Scientist: The target is adenosylcobinamide kinase from Oscillospiraceae, an enzyme of vitamin B12 biosynthesis. The site spans helices, strands and loops, and the binder is a helical minibinder of 72 residues.

The target sequence is: MNKMASITLVTGGAASGKSRWAISYFRTCDNVLYMNTSPEMPEETLHRLEYSTKENEVEWEIVNDVKDPVPLIKDHKFFILDDLGSYVASLMREKAADINNITKEEYETIRSEAVNKVIECMDKVVEINGALVIITLEPGFSVMPLSSEQTSFRDILGAVNQRIANTAQEVYLSVSGIQFRIK

The starting binder is: SSDESRRQYRLLLFAVNEIMEYFEKNGKLSESLKKELEEIRAQIQSENLSEEELDKIMKKLRKLLREIRKSR

Here is the predicted structure of the unmutated complex.
């Protein structure tokens, strides 16, 4: 069997069109699993997904509030992980004793777990010859952090993004609704 | 072809390969079905299909995949 797996990362600032791009990526595909790492999908994203699936006559599955995406890599070939920002924020709340004073050890634990879990997802998708689009936030494109928590989030997510981008086959930068392939 | 076109062809190859794997694994890949799917795969790999031809292939493969899922 030829190697067919496709692992893509899309990064960019808030409201840059990343989710719209990911939905369009798979728009003609049936049985896509949309893994949302927030408690609920933003209304705009849900409406866009519903419009796209109706227009293209396909059916997708949505899982919200994903804390661990690894067990979800089954029974599908196509996956969207939306997004690493909310995922890292959730890990910080779970692992840090004081989110405003994250220790060096806590920093490394959170970063390492996020990287390992996402890479494990990528590996499982490769095993099944599937396709995965990972959505992340580019933290350097946001306003300057005003708190220790925001600084830690920027630093951890940035480190996670670098590791995932290094492993992904393709990386896109989303700016103002336009996407550029940067790897 | 553009990145988007190349991506759409790749996704169609995923579909063809999934169908072939299913029927082969379940002992249902007849010689005529295998030949048909191999011809479709070759057409996709040529990356020289009109929009109409691409749409027809896409809808055919989607229908087969849905039938596979229902027959389980």

Colleague: Every structure and outcome we discuss is computed, and none is measured. Each candidate is made from the best design so far, the baseline, and compared with it.

Scientist: What do R10D and F14Q do in the binder's first helix?

Colleague: Computed binding goes down sharply. In the baseline, R10 hydrogen-bonds to target S6 and forms a salt bridge with E170, while F14 nestles among target residues including M4, F78 and G130. The candidate has no reliable placement. Reversing a charge and making a hydrophobic contact polar could each contribute.

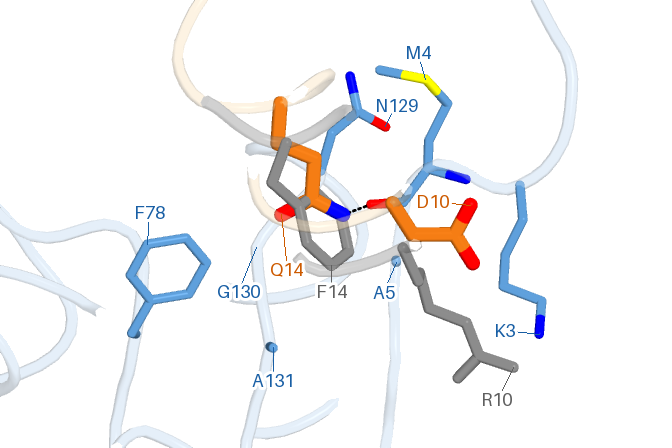
R10D and F14Q, with old side chains gray, new ones orange, and target residues including M4, F78 and G130 blue. In every panel, a dashed line is a polar contact in that particular model; the text counts only contacts that most of the models share.

Scientist: And R62Q, in the third helix?

Colleague: It is predicted to bind worse. R62 hydrogen-bonds to the target backbone at T28 and N56 and rests against D30 and V58. With glutamine the pose is uncertain, perhaps because this shorter, neutral side chain cannot reproduce those bonds.

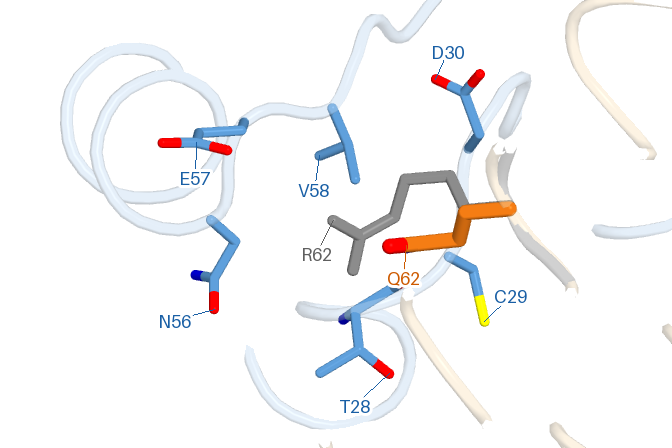
R62Q overlaid on the baseline pose, near target T28, D30, N56 and V58.

Scientist: What about D3E with N17E, both in the first helix?

Colleague: The modelled interface improves. D3 only grazes target Y172 and R181, whereas the longer E3 lies against Y172 and hydrogen-bonds to it. E17 settles against target M1 and M4, which N17 hardly reaches. Extra reach may explain the gain, though neither mutation is isolated, and binder R10 and F14 lose contacts with target S6. Both mutations enter the baseline.

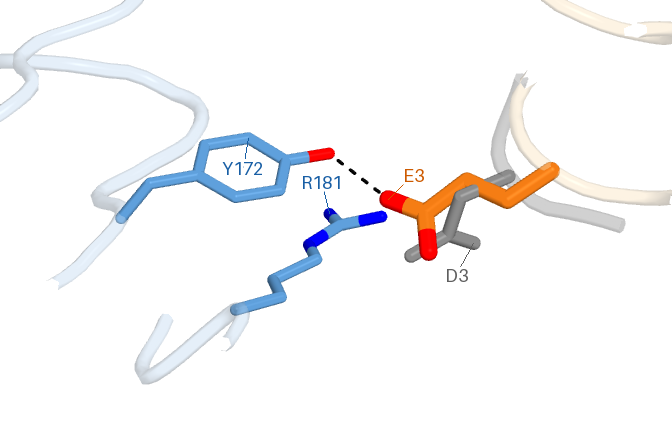
D3E beside target Y172 and R181.

Scientist: How does L11Y fare, midway along that helix?

Colleague: It is predicted to be very damaging. L11 sits in a hydrophobic patch formed by target F26, C29 and F78. Tyrosine yields no dependable pose, suggesting that its larger ring and polar hydroxyl fit poorly there.

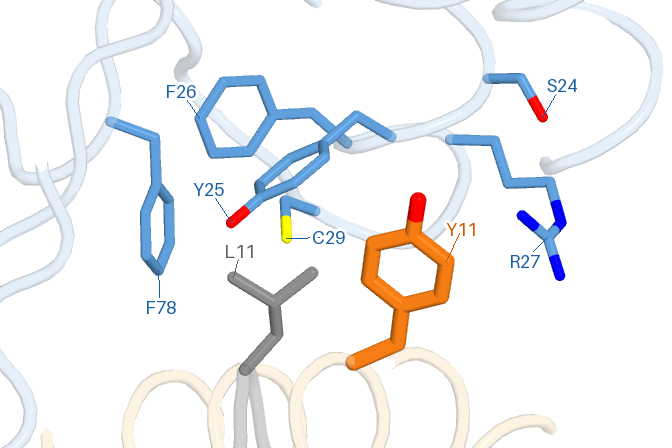
L11Y among target Y25, F26, C29 and F78.

Scientist: Suppose the first helix takes R7H and R10F?

Colleague: That candidate is predicted to bind much more weakly. R7 lies against target Y25, and R10 now hydrogen-bonds to Y25 while pairing with E170. No convincing complex emerges. Rigid rings may be poor substitutes for these flexible side chains, but their effects cannot be separated.

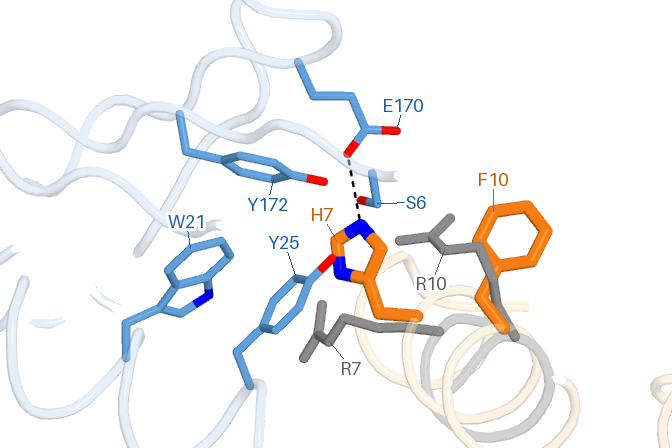
R7H and R10F near target S6, Y25, E170 and Y172.

Scientist: What happens with L11A plus R41Y in the second helix?

Colleague: The modelled interface deteriorates severely, leaving the binder's position unresolved. Alanine removes most of the side chain that meets target F26, C29 and F78, while R41 merely brushes target M1. Lost leucine packing is the likelier cause, although R41Y may contribute.

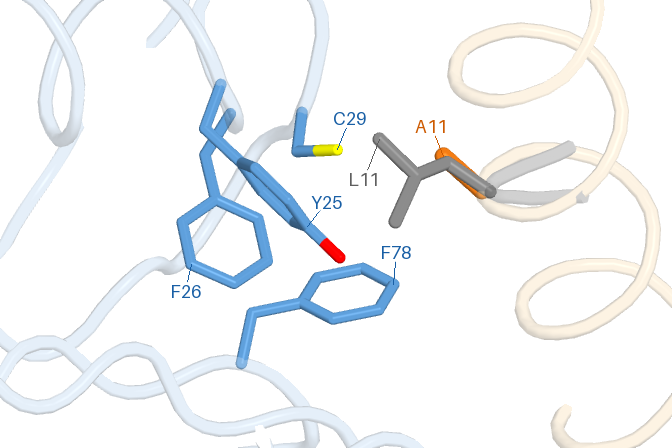
L11A overlaid on the baseline pose, facing target Y25, F26, C29 and F78.

Scientist: And F23Y, late in the first helix?

Colleague: Computed binding goes down a long way. Neither residue keeps a steady hold on the target, so the contacts do not explain this result.

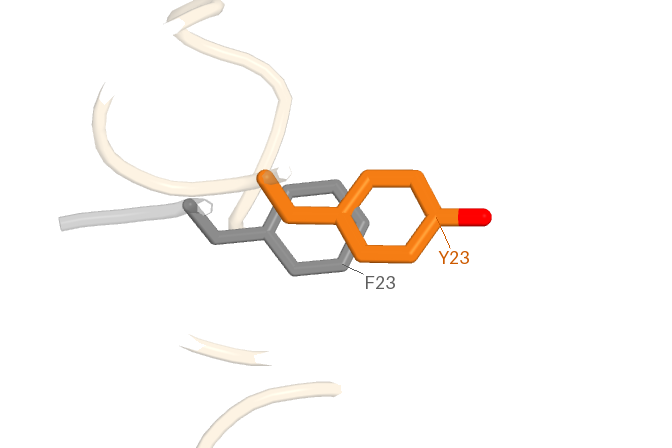
F23Y, with no target residue near enough to draw.

Scientist: What about E18S, R41M, M58Y and R69L, across all three helices?

Colleague: Together they are predicted to be highly damaging. In the baseline, E18 touches target K77, M58 touches T28, and R69 forms a salt bridge with D30 while leaning on N31. R41 hardly meets the target. The candidate has no trustworthy pose. Losing the salt bridge may matter, but no single mutation can be blamed.

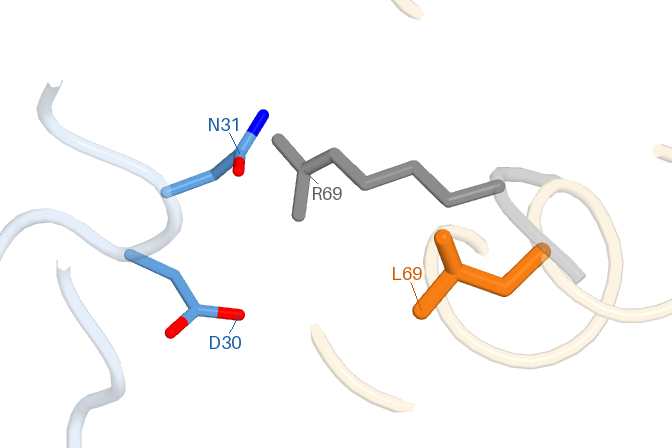
R69L overlaid on the baseline pose, beside target D30 and N31.

Scientist: What does R62W do?

Colleague: It is predicted to bind far worse. Arginine's hydrogen bonds to the target backbone at T28, N56 and E57 give way to tryptophan resting on T28. The binder shifts, and despite some new contacts, its L11 leaves target C29 and F78. Alongside R62Q, this suggests that the position needs a long, positively charged hydrogen-bond donor.

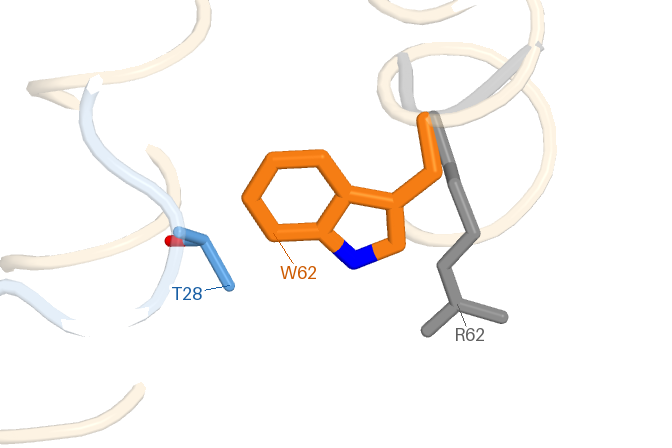
R62W beside target T28, with the old binder overlaid on the new pose.

Scientist: How about combining R10Y, F14K, R62M and R69T?

Colleague: Computed binding goes down steeply, and no clear pose remains. The mutations remove the groups that pair R10 with target E170, R69 with target D30, and R62 with the target backbone. They also put a charge where F14 meets target F78. Any of these could hurt.

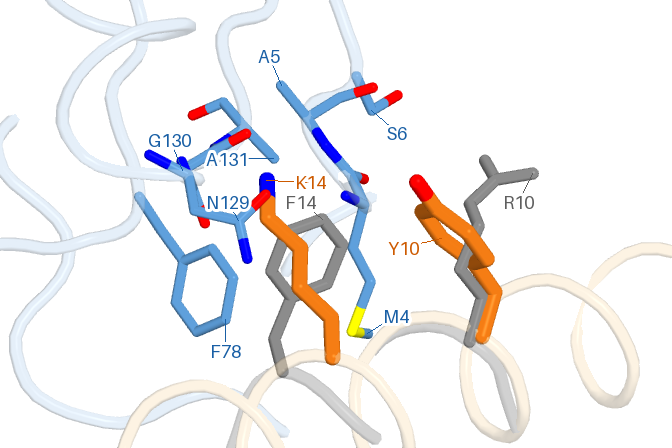
F14K and R10Y overlaid on the baseline pose, near target M4, S6, F78 and G130.

Scientist: And F14I alone?

Colleague: It is predicted to bind more tightly. Isoleucine keeps target F78 and G130, adds K77, and gives up M4, A5, N129 and A131. Elsewhere, binder R69 gains a salt bridge with target E59 and R72 bonds to the backbone of target D75, while R10 loses its bond to Y25. A smaller hydrophobic side chain may let the binder seat better. I14 joins the baseline.

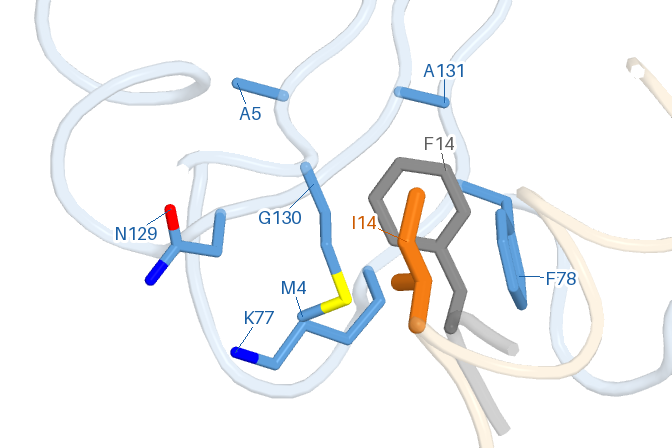
F14I among target M4, K77, F78 and G130.

Scientist: What comes of K34Q in the second helix?

Colleague: It is predicted to be tolerated, with binding about unchanged. Neither lysine nor glutamine makes lasting contact with the target, and the baseline keeps K34.

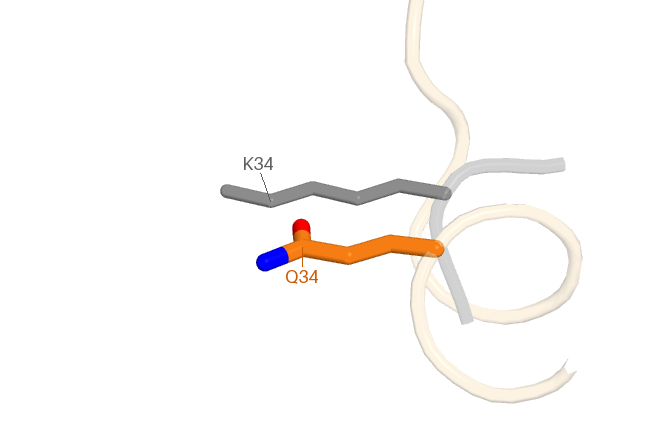
K34Q, with no target residue within drawing range.

Scientist: What about R7K, E18I, R62M and R66N?

Colleague: The modelled interface deteriorates greatly. Baseline R7 and E18 touch target Y25 and K77, respectively. R62 now forms a salt bridge with target E57, R66 forms one with D30, and both bond to the target backbone. The candidate cannot be placed reliably, plausibly because it loses two positive charges facing an acidic patch, though the other mutations may share the blame.

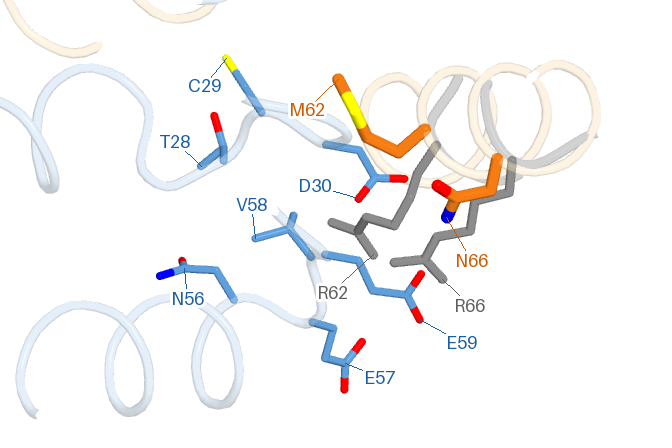
R62M and R66N overlaid on the baseline pose, near target D30, N56, E57 and E59.

Scientist: And E4I with E21K, toward opposite ends of the first helix?

Colleague: This candidate is predicted to bind far more weakly. E4 forms a salt bridge with target R27, and E21 with target K77. Isoleucine cannot keep the former, and lysine would bring like charges together at the latter. Either might explain the lack of a credible pose.

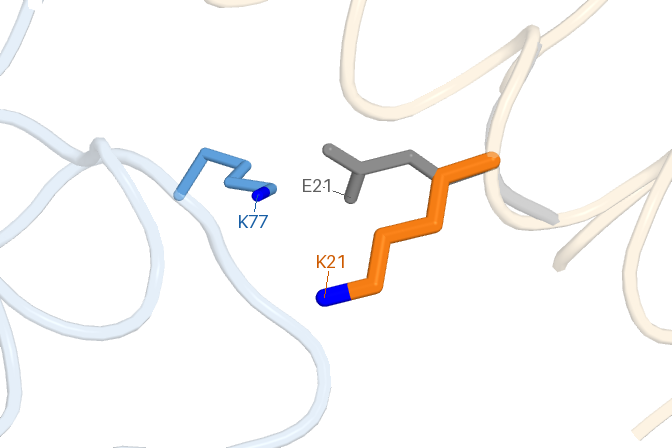
E21K overlaid on the baseline pose, beside target K77.

Scientist: What do E4D, R6A, R10M and L13G do in that helix?

Colleague: They are predicted to be advantageous. D4 preserves the salt bridge with target R27, and M10 still lies against target S6, without arginine's hydrogen bond. Before and after, position 6 has no steady contact and position 13 only skims target M4. Binder E3 regains packing against Y172, while E17 loses M4. The contacts single out no cause, and all four mutations carry forward.

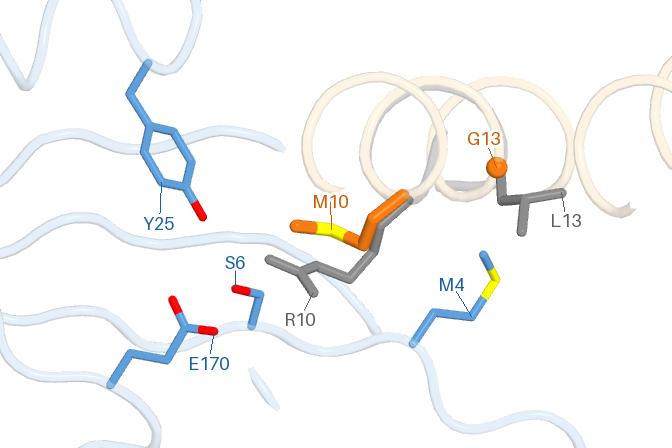
R10M and L13G near target M4, S6, Y25 and E170.

Scientist: Which design is best overall?

Colleague: That candidate, carrying D3E, E4D, R6A, R10M, L13G, F14I and N17E. It is predicted to bind far better than the start, with a confidently modelled interface.

Its sequence is: SSEDSARQYMLLGIAVEEIMEYFEKNGKLSESLKKELEEIRAQIQSENLSEEELDKIMKKLRKLLREIRKSR

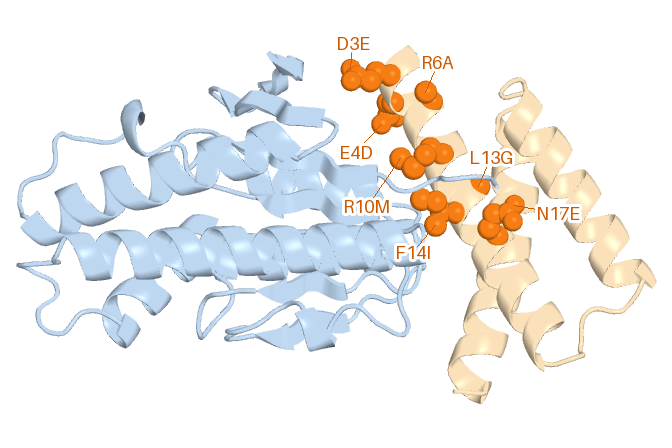
The whole final complex, with the target pale blue, the binder pale orange, and side chains that differ from the start as orange spheres.

Scientist: So what does this target want from a binder?

Colleague: The predictions favor medium-sized hydrophobic side chains at the centre of the first helix: L11 against target F26, C29 and F78, and I14 against K77, F78 and G130. Around them, they favor acidic residues, with E3 reaching target Y172, D4 pairing with R27, and E18 and E21 meeting K77. Flexible R7 and M10 cover target Y25 and S6. Support for these surrounding positions comes from combined mutations, so it is less certain.

On the third helix, the predictions favor arginines at 62, 66 and 69, facing target D30, E57, E59 and the nearby backbone, with the clearest evidence for R62. They argue against removing those charges, enlarging or probably shrinking L11, and, more tentatively, making position 14 polar or position 21 positive. They also favor keeping binder F23, even though it makes no steady contact with the target.